Changing a nanobody against a clostridial CarD-like protein

The target was a CarD-like/TRCF RNAP-interacting domain-containing protein from Clostridia.

Target sequence: MFKKGEYILYGTVGVCQVEGISKPDFSNNDKVYYSLVPKFDQDTTIYIPVDSPKVKMREIMTRQEAEQFILALPSVEGKQYANDKERPQAYRQILESGDCTELASMIKEISEMEQNRRGKGKPLSIRERDGVKSARKLLFGELATALDICPEEIPDYITSQIGEA

Starting nanobody, numbered sequentially along the chain: QVQLQESGGGVVGPGGSLRLACAFSGRTVYVTYSAWFRQTPGEERDFVAAIGWKGGPPSYGDFVEGRFTITRDNAKNTVNLQMNFLKPEDTADYYCAAFRDPVQESLTVYWGQGTQVTVSS

Structure prediction before any mutation:
């Protein structure tokens, strides 16, 4: 049960703050809802029943956990796929999971793919670019919130701690 | 993404009338309901009125007591709130809202910036 003021990760929307817990006037049922405000889109409110587990919700990392996660990033390997047809569904599953290690592994895999393709003059596909953009949004948004800095500062912060971004 | 722009707020005497308008733009195909809410400083937003995007009867908060009418103008892509017999307790910021189709039981609401209504005694 999340409390008012907590930051959570909500599905593929990303970091939200719990605005409140109530029975909204516009609902036609007795269910209690969280009201969530995406941290990086303040003109939106998401209402979700507190007893509905269909979209993954979890607390974000603490500051200490975020710092330890960053120090562990060099040990995270890009995930390898035996069949390129597996990638689109795997990316969707990773993004929906919100698992920080899987997100980092996805980012590393796509970055390695981009580097290899520069040697062959092939750019990333639109789906690969959109996938890495989405994964970075989720991961850097959470890290930035936990560290109380702007998401745009995250690459430089990672570099300062481990020498890579 | 749906963008909302309110207009029509102002200052009136008790018993007066105002007509609020909310203009919608962007990806409105996903909107199922539009609504008006109001808020006084330090309080939560109160439900005022709602109307379906494609029809159905409007609904109103209990305090409206038949004084307000919500309508949709499909030609102008607007939702209007006609407010009659205004009382000092109706003084508030009025917000337009757009509700998206539920996805996995969640309900997403997009908000406008608000328009001030002041009923001076």

All structures and binding outcomes here were predicted by computation rather than measured.

The first variant made two changes in the binder's CDR3 loop, Q104G and S106I. Q104 had rested against target V55, while S106 had hydrogen-bonded to target Y10 and touched I48. Computed binding went down, and the starting design remained the baseline. No reliable bound structure emerged to show which change was responsible.

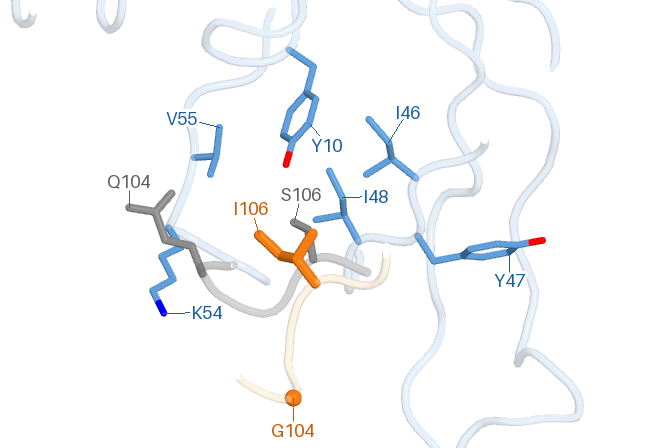
Binder changes Q104G and S106I, with old side chains gray, new ones orange, and target residues including Y10, I48 and V55 blue. These views use one predicted model apiece and draw its polar contacts as dashes; the description keeps to bonds found in a majority of the models.

Next came D101F with L107I. D101 had no stable partner; L107 touched target F26 and formed a backbone hydrogen bond with Y47. The pair was expected to enhance affinity and became the baseline. F101 reached target F26, and I107 added S27 and Y33 to leucine's contacts, although binder Q104 left V55. Better burial of F26 may have helped, as may isoleucine's preference for an extended backbone.

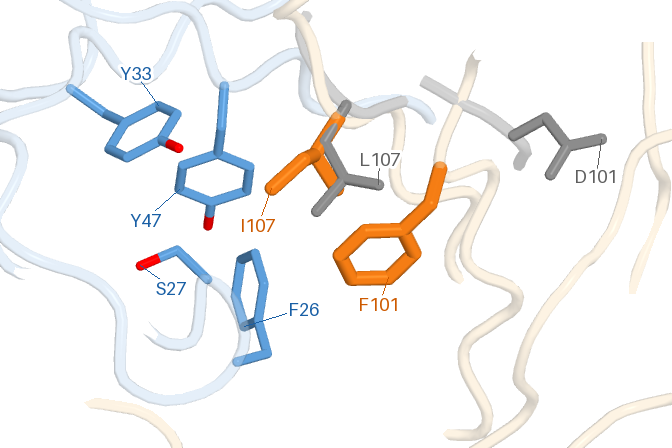
D101F and L107I beside target F26, S27, Y33 and Y47.

F101A and I107V shortened both of these side chains at target F26. Computed binding was essentially unchanged, and the baseline stayed. A101 made no lasting contact, V107 kept only F26 and the backbone bond, and binder E105 gained a salt bridge to target K31. The lost contacts seemed dispensable, unless that bridge compensated.

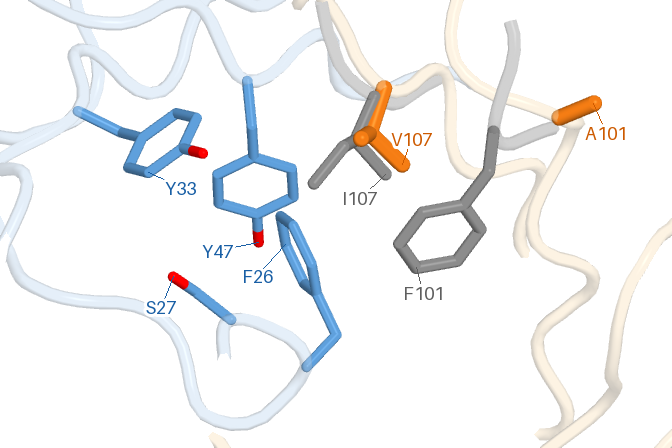
F101A and I107V with target F26, S27, Y33 and Y47.

V109T was paired with Y110F. V109 had bonded to the backbone of target T45 and leaned on Y47, while Y110 lay against T44. The calculation strongly disfavored the variant and could not place it confidently. Threonine resembles valine in shape, so a polar hydroxyl in a hydrophobic spot was a plausible cause, though losing tyrosine's hydroxyl could also have mattered.

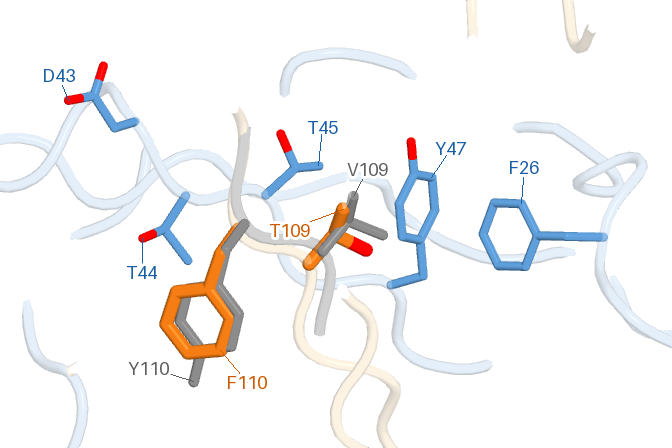
V109T and Y110F near target T44, T45 and Y47.

E105D and I107L shortened the glutamate that touched target P49 and salt-bridged K54, and replaced the isoleucine against F26, S27 and Y33. The modelled interface deteriorated. D105 retained P49 and the bridge but lost packing against K54; L107 lost S27 and Y33. Valine had shed those same contacts without evident cost, hinting that branching at the beta carbon, which leucine lacks, mattered more.

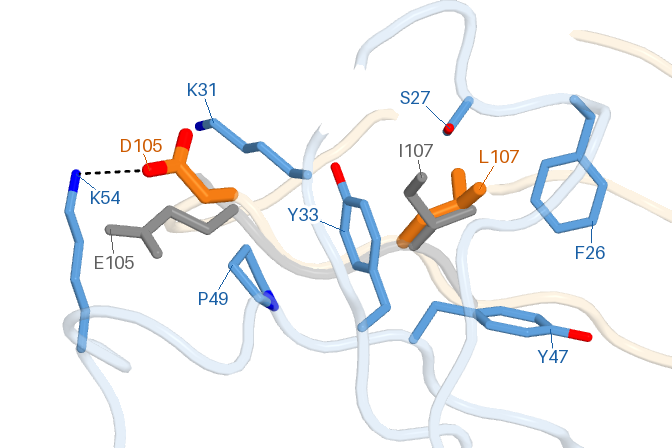
E105D and I107L among target F26, Y33, P49 and K54.

F99G and Y110V removed aromatic rings that had touched target F26 and T44, respectively. Computed binding fell sharply. G99 had no persistent contact and V110 only grazed D43 and T44. Binder framework residues F37 and F47 met target F26 and D25, but apparently could not offset the lost packing or glycine's flexibility.

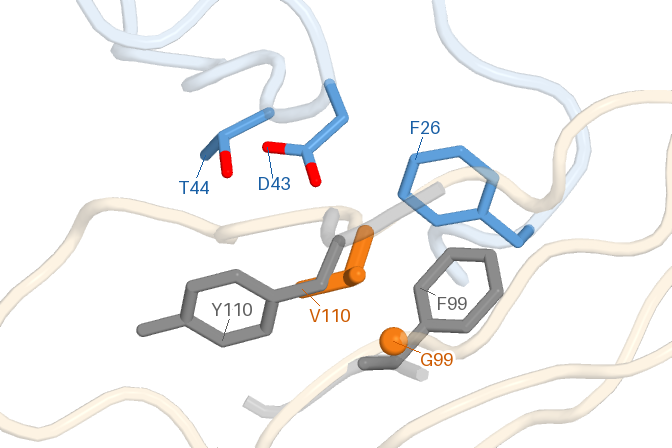
F99G and Y110V with target F26, D43 and T44.

Another variant combined I107V, at the target's F26 patch, with V109T, beside T45 and Y47. It was computed to be highly unfavorable and yielded no dependable structure. Since V107 had been tolerated earlier and both T109 variants fared badly, suspicion fell on the threonine.

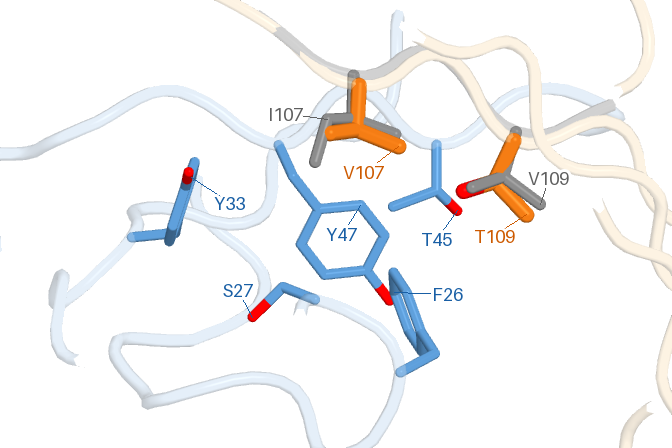
I107V and V109T facing target F26, T45 and Y47.

S106Q and I107S altered the serine against target I48 and the isoleucine against F26, S27 and Y33. They were expected to reduce affinity. Q106 hydrogen-bonded to target Y10 and touched I46, but S107 retained only its backbone bond. Binder E105 gained a bridge to K31 and lost packing on K54. The missing hydrophobic side chain at 107 probably outweighed the gains.

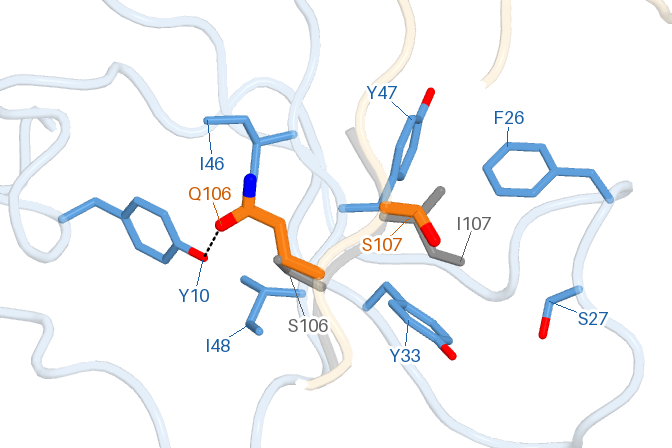
S106Q and I107S near target Y10, F26, I46 and I48.

I107M and V109D changed the residues whose backbones paired with target Y47 and T45. Computed binding dropped steeply, with no trustworthy bound arrangement. Burying aspartate's charge beside Y47 would probably be costly, and both positions had also lost the beta branching that suits a strand.

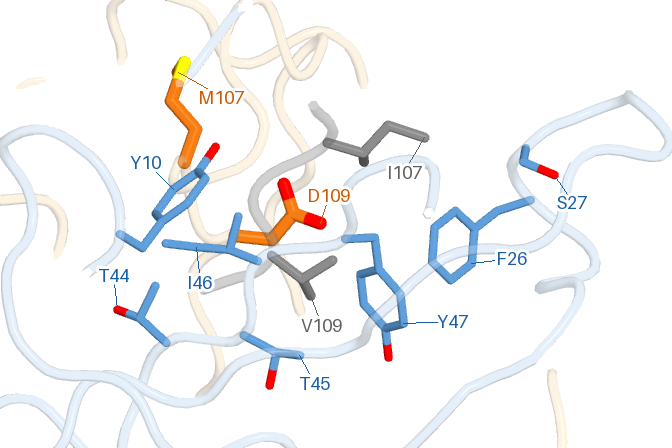
I107M and V109D overlaid on the baseline's pose, with target F26, T45 and Y47.

S106M and I107N replaced the side chains touching target I48 and the F26 patch. This variant was heavily disfavored by the calculation, and its placement was uncertain. Polar asparagine seemed a poor match for an aromatic surface, although methionine's added bulk could have contributed.

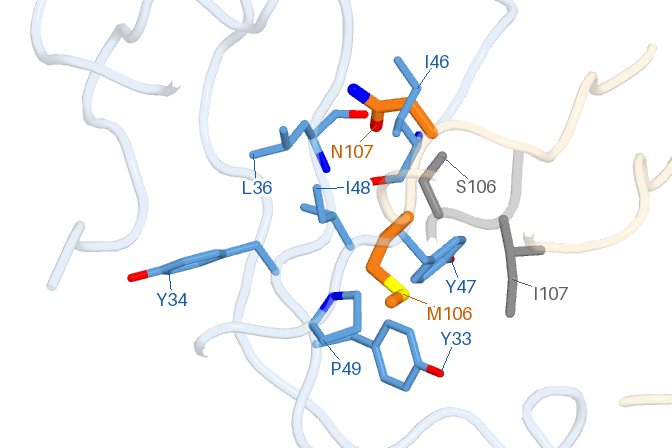
S106M and I107N overlaid on the baseline's pose, with target Y33, Y47 and I48.

E105M came with T108D. E105 had contacted target P49 and paired with K54, whereas T108 only skimmed T44, T45 and I46. The changes were expected to reduce affinity greatly. Without a convincing structure, losing the salt bridge and placing a charge beside the target strand both remained possible explanations.

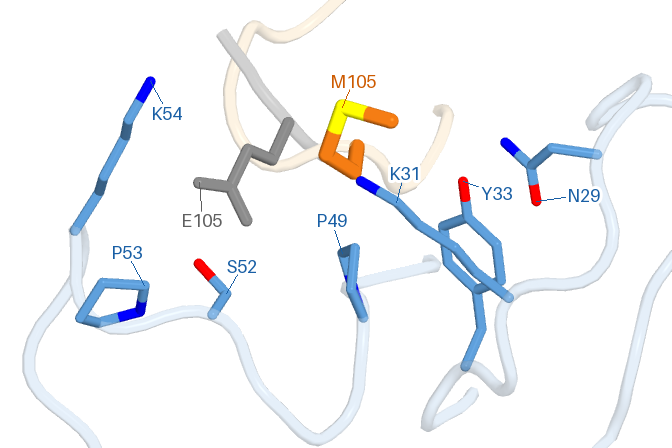
E105M overlaid on the baseline's pose, with target K31, P49 and K54.

S106F and I107F put rings where serine had met target I48 and isoleucine had met F26, S27 and Y33. The modelled interface deteriorated markedly. F107 touched target P24, F26, Y33 and Y47, while F106 made only glancing contact. Binder F37 reached F26, and E105 shifted its packing from K54 to K31. These contacts did not explain the loss, though the rings may have strained the backbone pairing.

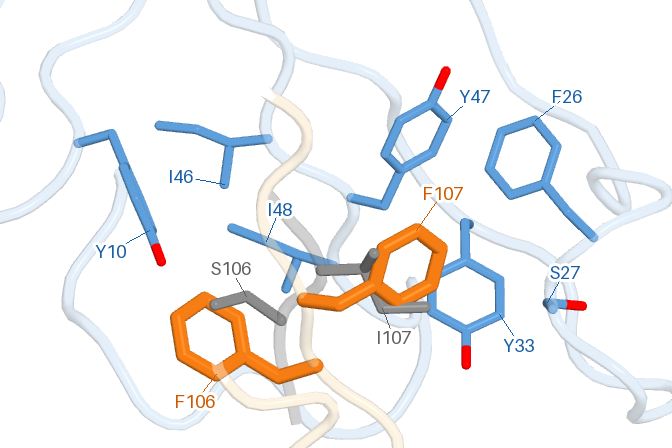
S106F and I107F beside target Y10, F26, Y47 and I48.

F99L and V103P changed a residue against target F26 and another with no regular partner. Computed binding went up, and both were carried into the baseline. L99 still touched F26, now joined by binder F37; binder F47 reached target D25, and Q113 lost its hydrogen bond to D43. Those framework gains had also accompanied G99, so leucine perhaps made room while preserving a contact of its own. P103 stayed free of steady contacts but might have stiffened the loop.

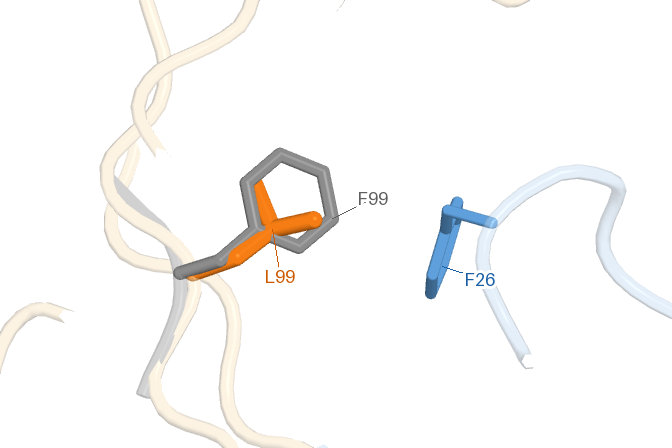
F99L next to target F26.

P102L and Y110R replaced a proline without stable contacts and the tyrosine against target T44. The calculation favored the pair, making it the new baseline. R110 salt-bridged target D41, touched D43 and hydrogen-bonded to T44, while L102 found no partner. Binder Q104 reached K54, and E105 left P49 for packing on K31 and a backbone hydrogen bond to Y33. Binder F101 lost F26, and I107 lost Y33. Either charge complementarity or a reshaped loop could have supplied the benefit.

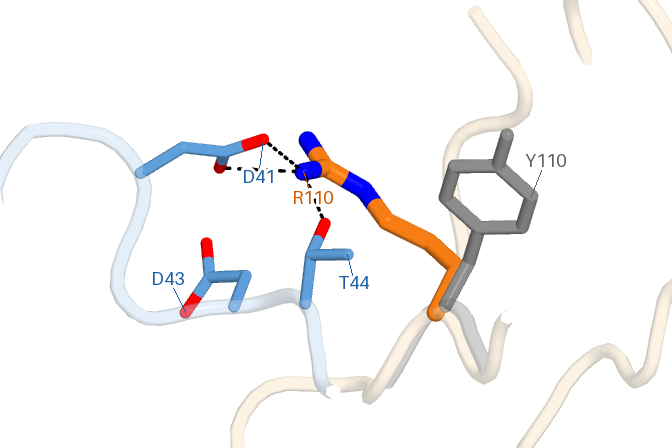
Y110R with target D41, D43 and T44.

E105D and R110Y shortened the acid paired with target K31 and removed the arginine paired with D41. Computed binding held roughly level, so the baseline was kept. D105 preserved glutamate's contacts, whereas Y110 merely brushed D43 and T44. Unless the changes offset each other, the preceding gain owed less to arginine than its contacts suggested.

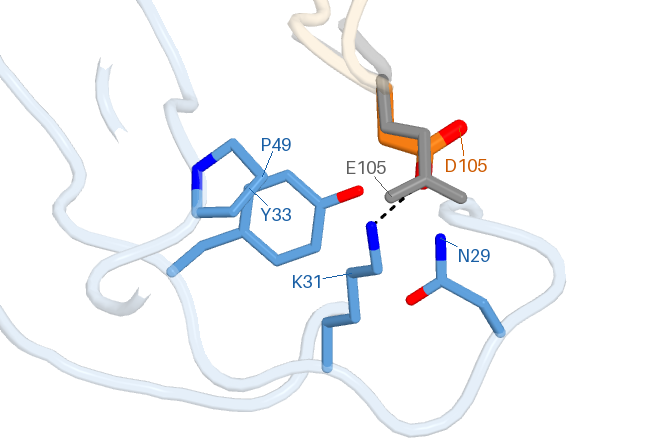
E105D near target N29, K31, Y33 and P49.

V109L and R110K altered the valine against target F26 and Y47 and the arginine engaging D41, D43 and T44. They were computed to be unfavorable. L109 kept valine's contacts, and K110 bridged D41 and D43 but lost the T44 hydrogen bond. Because tyrosine had been tolerated without that bond, leucine's shape was the likelier problem.

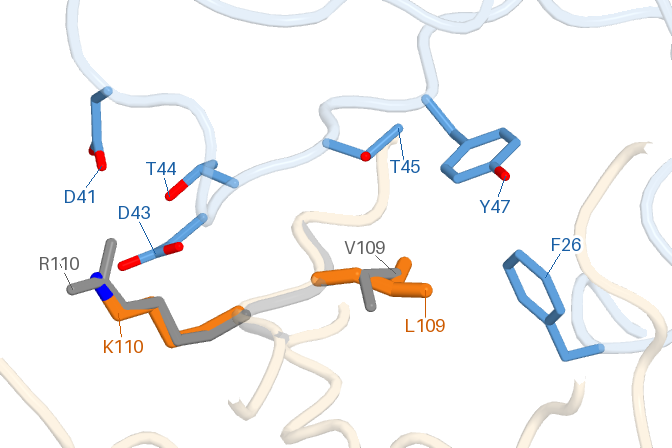
V109L and R110K among target F26, D41, D43 and Y47.

E105K and I107S reversed the charge facing target K31 and removed the hydrophobic group against F26 and S27. Computed binding went far down. K105 scarcely reached Y33 and P49, and S107 held only its backbone bond, although binder T108 gained target I46. Repulsion from nearby target lysines probably compounded the lost packing.

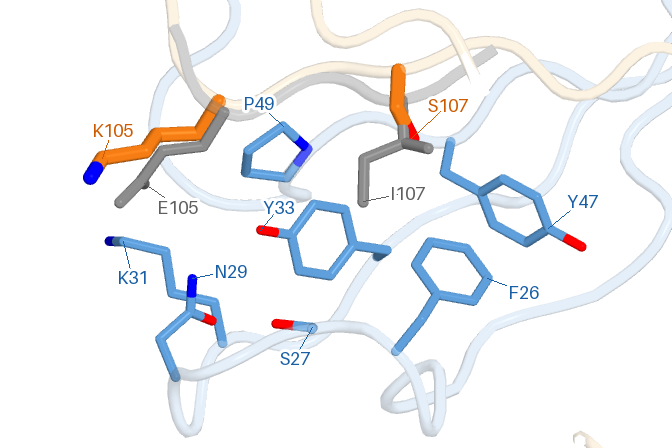
E105K and I107S with target F26, S27, K31 and Y33.

The best design overall carried F99L, D101F, P102L, V103P, L107I and Y110R, which together were expected to enhance affinity greatly over the start, with a confidently predicted interface.

Final sequence: QVQLQESGGGVVGPGGSLRLACAFSGRTVYVTYSAWFRQTPGEERDFVAAIGWKGGPPSYGDFVEGRFTITRDNAKNTVNLQMNFLKPEDTADYYCAALRFLPQESITVRWGQGTQVTVSS

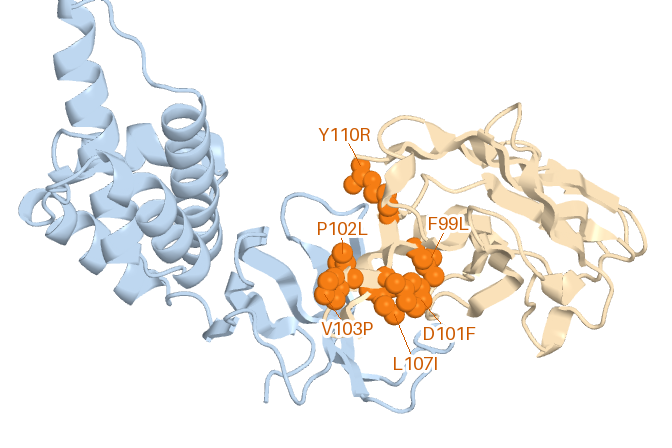
The final complex, with the target pale blue, the binder pale orange and side chains differing from the start as orange spheres.

The predictions favored a binder that lay along the target as an extra strand, with the backbones of I107, V109 and W111 bonded to target Y47, T45 and D43. They preferred beta-branched hydrophobic side chains: isoleucine or valine at 107, and valine at 109. These residues surrounded target F26 together with binder F37 and L99. Small S106 against target I48 and an acid at 105 near the target's lysines completed the preferred pattern, while 110 accepted arginine or tyrosine.

The calculation disfavored variants with polar residues, leucine or other bulky replacements at 107 or 109, larger residues at 106, glycine at 99, or no negative charge at 105. Because changes always came in pairs, these preferences were inferences, firmest at binder positions 107 and 109, where several variants agreed.